Q: The target is the molybdopterin synthase catalytic subunit from Pseudomonadota: MAIIDVTDEPIMAGQTYEDFCRDNHAAGGISMFVGRVRGGTTDILELEHYPGMTEKALKEISERATKRFQLIDIVIRHRIGAMKSGEDIVLVLAAAPHRHDAIHAVDYVMDFLKTAAPFWKRLTINGVSSWVDARESDQQAAERWG

The starting antibody Fv, with each chain numbered sequentially, is: VH: EVQLQESGPSLVKPSQTLSLTCSVTGDSVTSGLRSWIRKFPGNKLEYMGYIEGFGITGYHPSLKSRISITRDTSKNQYYLQLNSVTTEDTATYYCARGMMDYWGQGTSVTVSS VL: DIVLTQSPATLSVTPGDSVSLSCRASQSINKYLHWYQQKSHESPRLLIKYRSSLMSGIPSRFSGSGSGTDFTLSINSVETEDFGMYFCQQIEDDLITFGGGTKLEIK

Modelled complex:
């Protein structure tokens, strides 16, 4: 069944993918997305959340995606805490009978993660910290799934 | 320049429905978590509930049977509806965004016959 | 529900004093506690998130500490602008709760 978690530890995307494939032999399509921190070698991205609310929102997103795209299985793992450039932030896996459902499910979940999960960001660049607000483009992406 | 502004009646009779509006400027109402909080006489704060970016709501268990939080993206507003009010619902009502780092000014509501 | 108990209910001090405000949770909330200040006729203002992370624009005389069930907001050398109400808030559970508040007033 679905793995939905939020962690301050490394995501282990490769191992999670291998386990997901083993558990979903019947899937006609499997789609995977890994979101990663971009920036300079001294930049730090810090993500904060509300633990109970975040877990509830991720569970709801996974249930909506499963119904909309007839998924066999889904994984959502999201990291919080301080991260450096090149570290993984999020892993989404979707298994479906048909390839387009698996692909669209990952796209759908990522769009709604940016609008639904109560995360906020602090960027530290060369020792100077600032808070990063949500972007209008994330709102527009969420709206396309209507 | 994110701003949140509560509006609605200052006086509501018992058994009626309290309806409040939070008008959002400088930000989209679908961006992040949107909350309602109230402060009772005596300075007790109560988190009433939220609506998040794709419309999922969560409510305080004691209010669950009579509260509704909704939004209208075309007006960039979100709403509190509290049914069957009593004098115990007399409070200052606040809307807030995100991790409650942005609050409206608050609107005082008295429930009295 | 996670109950937060703040003490003392009222704290009377002279500007320049250093003070500590207590917040105790009915069960462990790890680091998931925020502190707010509310002055008369104003909305609450977030001072400290996640136990000890000071919000931008808040003076460094404010600090937070503790973990698990016991948390402290400290104000080093209170200034006249600091008088008002202080609330703790837990965000560990999906039901967010606040403490009853501590009033910081001039002696």
């Amino acid at each position: 069944m679905a793995i939905i978690d939020v962690t301050d530890e490394p995501i282990m995307a490769g191992q999670t993918y291998e386990d997901f494939c083993r558990d979903n032999h019947a899937a006609g399509g499997i789609s995977m997305f890994v979101g990663r921190v971009r920036g300079g070698t001294t930049d730090i991205l810090e993500l904060e959340h509300y633990p109970g609310m975040t877990e509830k929102a991720l569970k709801e997103i996974s249930e909506r995606a499963t119904k909309r795209f007839q998924l066999i299985d889904i994984v959502i793992r999201h990291r919080i805490g301080a991260m450096k450039s090149g570290e993984d932030i999020v892993l989404v896996l979707a298994a479906a009978p048909h390839r387009h459902d698996a692909i669209h499910a990952v796209d759908y979940v990522m769009d709604f993660l940016k609008t639904a999960a109560p995360f906020w960001k602090r960027l530290t660049i060369n020792g100077v910290s600032s808070w990063v607000d949500a972007r209008e483009s994330d709102q527009q992406a969420a709206e396309r799934w209507g | 320049e994110v701003q949140l502004q509560e509006s609605g009646p200052s006086l509501v009779k018992p058994s009626q429905t309290l309806s409040l509006t939070c008008s959002v400027t400088g930000d989209s109402v679908t961006s992040g978590l949107r909350s309602w909080i109230r402060k009772f006489p005596g300075n007790k704060l109560e988190y009433m509930g939220y609506i998040e970016g794709f419309g999922i709501t969560g409510y305080h268990p004691s209010l669950k049977s009579r509260i509704s939080i909704t939004r209208d993206t075309s007006k960039n507003q979100y709403y509190l509806q509290l049914n069957s009010v009593t004098t115990e619902d007399t409070a200052t009502y606040y809307c807030a965004r995100g991790m409650m780092d942005y609050w409206g000014q608050g609107t005082s509501v008295t429930v009295s016959s | 529900d996670i109950v937060l108990t703040q003490s003392p209910a009222t704290l009377s001090v002279t500007p320049g004093d250093s003070v500590s405000l207590s917040c105790r949770a009915s069960q462990s909330i790890n680091k998931y506690l925020h502190w707010y200040q509310q002055k008369s006729h104003e909305s609450p203002r977030l001072l400290i998130k996640y136990r000890s992370s000071l919000m931008s624009g808040i003076p460094s005389r404010f600090s937070g500490s503790g973990s698990g069930t016991d948390f402290t907001l400290s104000i080093n050398s209170v200034e006249t602008e600091d008088f008002g109400m202080y609330f703790c808030q837990q965000i560990e559970d999906d039901l967010i709760t606040f403490g009853g508040g501590t009033k910081l007033e001039i002696k």

A: All structures and outcomes here are computed, not measured.

Q: Could light I91->T, in CDR-L3, cost the binder some of its predicted grip?

A: Yes, the modelled grip loosens. Light I91 rests against target Y50, whereas threonine yields no reliable binding pose. A smaller, polar side chain may suit that aromatic ring poorly. The starting design remains the parent.

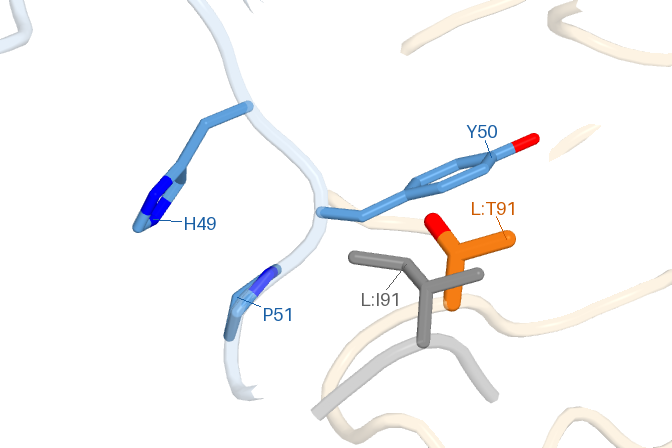
Light I91->T beside target H49, Y50 and P51, with the old side chain gray, the new one orange and target residues blue. Throughout, dashed lines are the polar contacts of just the one model drawn; the description keeps to bonds found in a majority of the models.

Q: Is the predicted effect of light Y50->I, in CDR-L2, positive, negative or null?

A: Essentially null. The tyrosine touches target E48, H49 and W120 and hydrogen-bonds to the H49 backbone. Isoleucine keeps only E48 and W120, while light Y32 picks up H49, perhaps compensating. The parent is unchanged.

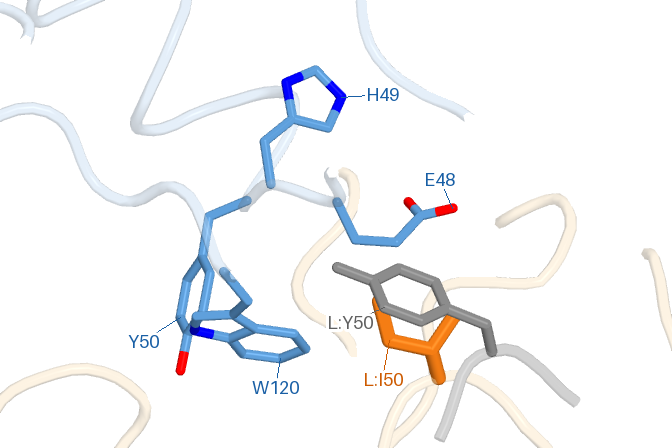
Light Y50->I with target E48, H49, Y50 and W120.

Q: Does heavy F54->W, in CDR-H2, reduce the predicted affinity?

A: No, it raises it. Phenylalanine lies against target I61, F112 and A116, with its backbone hydrogen-bonded to R64. Tryptophan keeps all that, reaches target Y108, D111, A142 and W145, and hydrogen-bonds to T115. The larger ring, with its NH donor, seems to fill this largely hydrophobic site among the helices better. This becomes the parent.

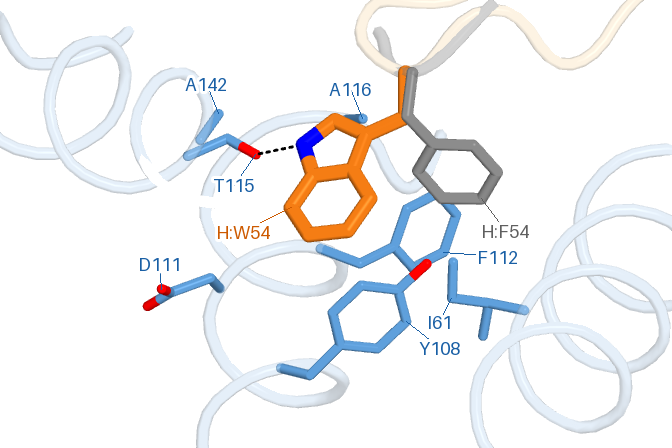
Heavy F54->W among target I61, Y108, D111, F112, T115, A116 and A142.

Q: How do heavy T57->K, heavy M99->P and light D94->E together compare with the parent?

A: They are predicted to outperform it, and all three carry forward. In CDR-H2, heavy K57 keeps the backbone hydrogen bond to target K56. In CDR-H3, heavy P99 retains methionine's contact with target W120 and adds packing and a backbone hydrogen bond with target Y50. In CDR-L3, light E94 still touches target G52, and the longer acid forms a salt bridge with K56. Any of these substitutions could contribute.

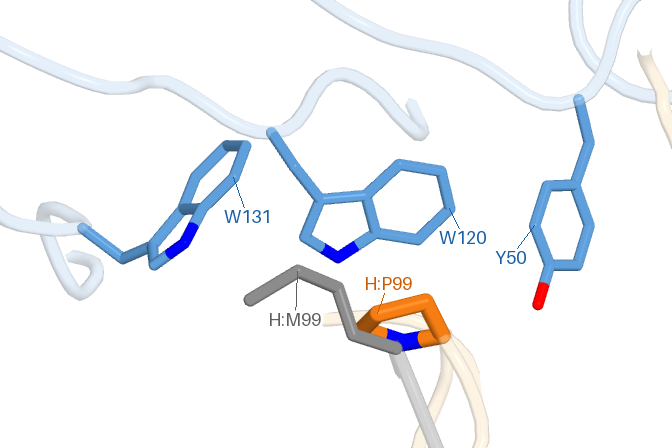
Heavy M99->P with target Y50, W120 and W131.

Q: What happens to affinity with heavy L33->P, in CDR-H1, plus light Y50->A?

A: Predicted affinity decreases, so the parent stays. Proline keeps target M53 but trades target Y50 for W120. Alanine gives up the tyrosine's contact with target E48 and its bond to the H49 backbone, holding nothing steadily. Heavy W54 also loses target R64, Y108 and A116, suggesting a wider shift that cannot be pinned on either substitution.

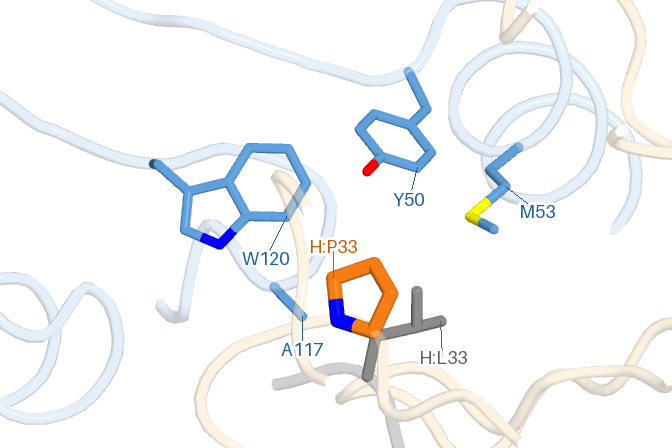
Heavy L33->P with target Y50, M53, A117 and W120.

Q: Could heavy L33->M, light Y32->E and light Y50->F loosen the modelled grip?

A: Yes, it loosens, and none is kept. Methionine adds target P118 to leucine's contacts, and glutamate, in CDR-L1, still touches target P51. Phenylalanine gains target W120 and W131 but lacks the hydroxyl for bonding to H49. Heavy G98 and P99 also lose their backbone hydrogen bonds to the target. Lost polar contacts may outweigh the added packing, though the cause is not isolated.

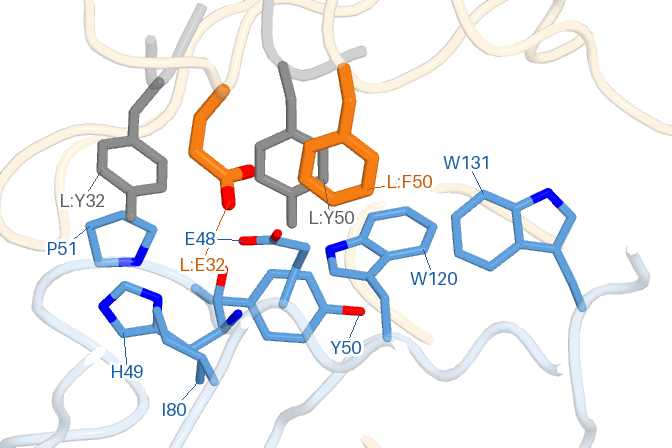
Light Y50->F and Y32->E with target E48, H49, Y50, P51, I80, W120 and W131.

Q: Is the expected effect of light I91->V positive, negative or null?

A: About null, leaving the parent in place. Valine leans on target Y50 as isoleucine does. Since valine and threonine are similar in size, the earlier setback probably reflects polarity more than lost bulk.

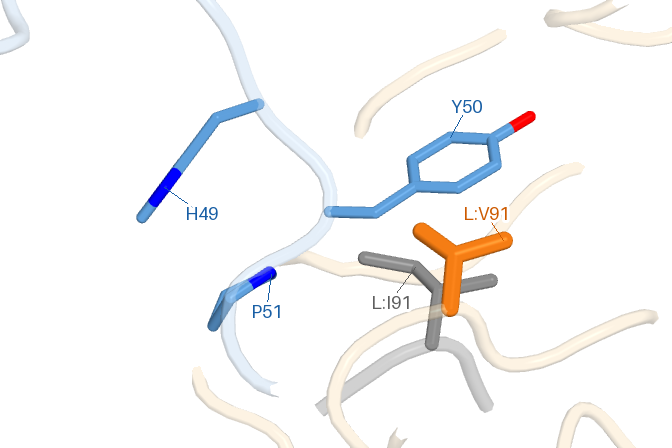
Light I91->V beside target H49, Y50 and P51.

Q: Does light I96->N, in CDR-L3, reduce the computed affinity?

A: Yes, it reduces it, so isoleucine stays. Isoleucine presses against target Y50 and M53, which asparagine only grazes, and the backbone hydrogen bond between light E92 and target G52 disappears. A polar amide seems a poor partner for this hydrophobic patch.

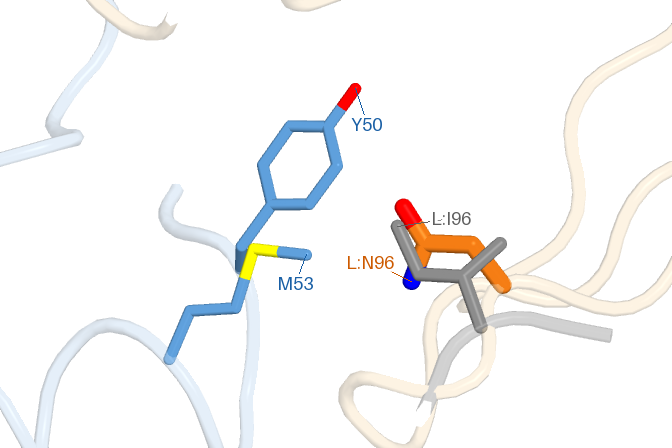
Light I96->N with target Y50 and M53.

Q: How does heavy T30->S, in CDR-H1, compare with the parent?

A: It is predicted to roughly match it and is not adopted. Threonine hydrogen-bonds to target Q139, while serine hardly reaches it, so that bond appears to contribute little.

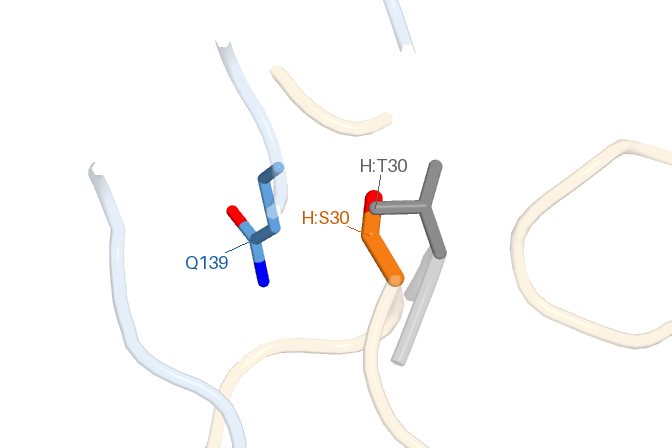
Heavy T30->S near target Q139.

Q: What do heavy T30->G, G53->S and P99->Y together do to affinity?

A: They have no discernible predicted effect, and the parent stands. Glycine drops the bond to target Q139. Serine, in CDR-H2, replaces a glancing contact with target A116 by a hydrogen bond to the T115 backbone. Tyrosine keeps proline's contacts and adds packing and hydrogen bonds with target P118 and F119. Meanwhile, heavy L33 loses target Y50 and heavy G98 its bond to W120, so gains and losses may cancel.

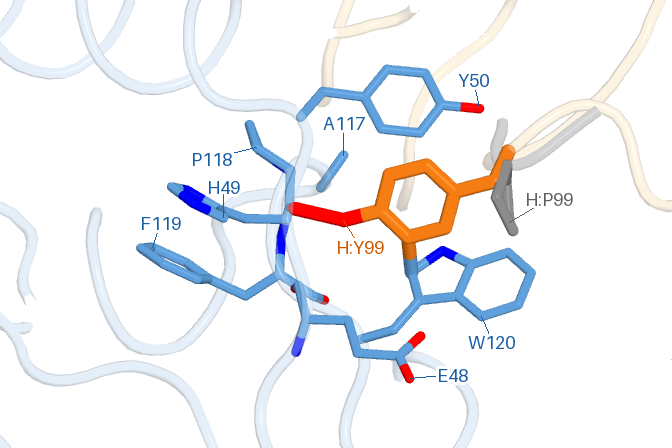
Heavy P99->Y with target E48, H49, Y50, A117, P118, F119 and W120.

Q: Could heavy P99->V with light I91->K cost the binder some grip?

A: Yes, the predicted grip loosens sharply, and the pair is discarded. Both original residues contact target Y50, with the proline also touching W120, but the variant has no dependable pose. A charge at light 91 is a plausible cause, given the threonine result, although heavy V99 may share responsibility.

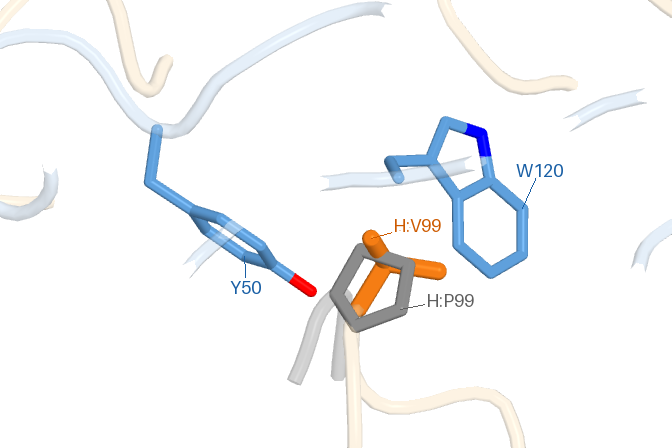
Heavy P99->V with target Y50 and W120.

Q: Is the modelled effect of light I96->P positive, negative or null?

A: Close to null, so the parent holds. Proline preserves the packing against target Y50 and M53 that asparagine loses. Nonpolar character seems to matter more here than exact shape.

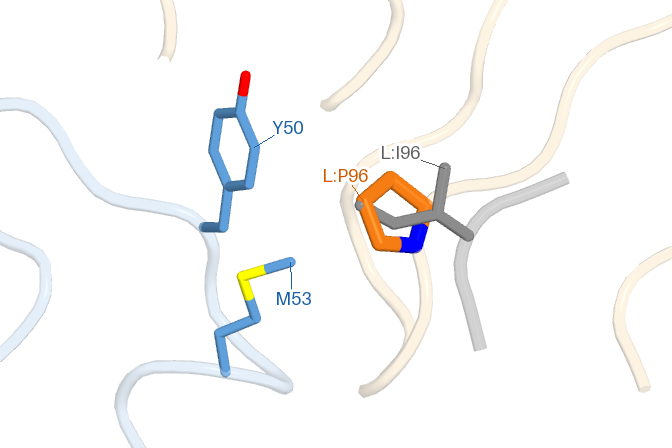
Light I96->P with target Y50 and M53.

Q: Do heavy T30->V and E52->D reduce the predicted affinity?

A: No, they leave it about as is, and neither is retained. Valine replaces the hydrogen bond to target Q139 with simple packing. Aspartate, in CDR-H2, only skims target F112 and A116, as glutamate does. Neither position appears to bear much load.

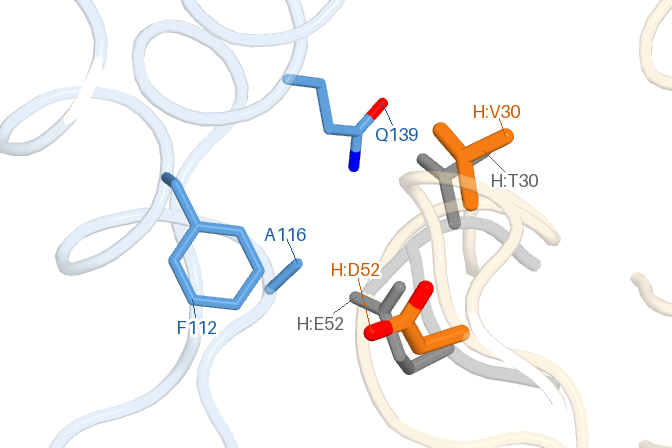
Heavy T30->V and E52->D with target F112, A116 and Q139.

Q: How does heavy G98->L, in CDR-H3, with light D93->A, in CDR-L3, compare with the parent?

A: It is predicted to outperform it, and both substitutions are kept. Leucine exchanges glycine's backbone hydrogen bond to target W120 for packing against target Y50 and M53. Heavy L33 leaves those two for P118, and the hydrogen bond to target Y50 now comes from light H34 instead of heavy P99. Light 93 only brushes target G52 before and after. Better hydrophobic filling is a plausible explanation, but removing the acid may also matter.

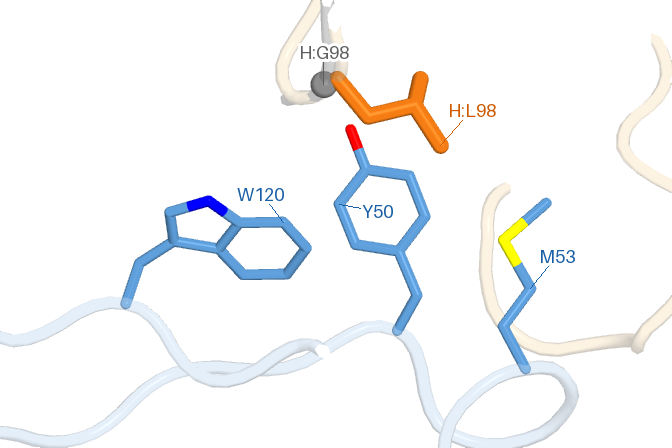
Heavy G98->L with target Y50, M53 and W120.

Q: Which design is best overall?

A: The one carrying heavy F54->W, T57->K, G98->L and M99->P with light D93->A and D94->E. It is predicted to bind far better than the start, with moderate confidence in the interface.

Its sequence is: VH: EVQLQESGPSLVKPSQTLSLTCSVTGDSVTSGLRSWIRKFPGNKLEYMGYIEGWGIKGYHPSLKSRISITRDTSKNQYYLQLNSVTTEDTATYYCARLPMDYWGQGTSVTVSS VL: DIVLTQSPATLSVTPGDSVSLSCRASQSINKYLHWYQQKSHESPRLLIKYRSSLMSGIPSRFSGSGSGTDFTLSINSVETEDFGMYFCQQIEAELITFGGGTKLEIK

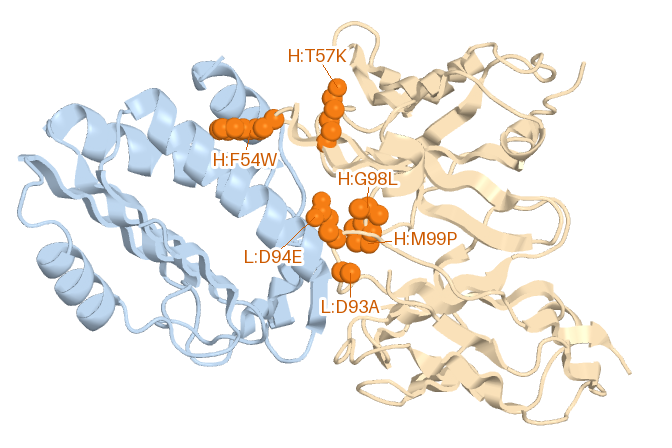
The final complex, with the target pale blue, the binder pale orange and side chains that differ from the start as orange spheres.

Q: What does this target want from a binder?

A: The predictions favor covering two mostly hydrophobic areas. The helical site around target I61, Y108, F112 and A116 prefers tryptophan at heavy 54, which also bonds to T115. This is the only gain traced to a single substitution. Target Y50 and M53 favor nonpolar partners: isoleucine or valine at light 91, isoleucine or proline at light 96, and probably leucine at heavy 98. Proline at heavy 99 covers target W120, and tyrosine appears tolerable there.

Around these, glutamate at light 94 pairs with target K56, though its individual benefit is unproven. Light 50 accepts tyrosine or isoleucine beside target E48, and heavy 30 is permissive.

The predictions argue against polar or charged side chains at light 91 and a polar amide at light 96. They also suggest caution about changing heavy L33 and light Y50 together, since both such combinations fare worse.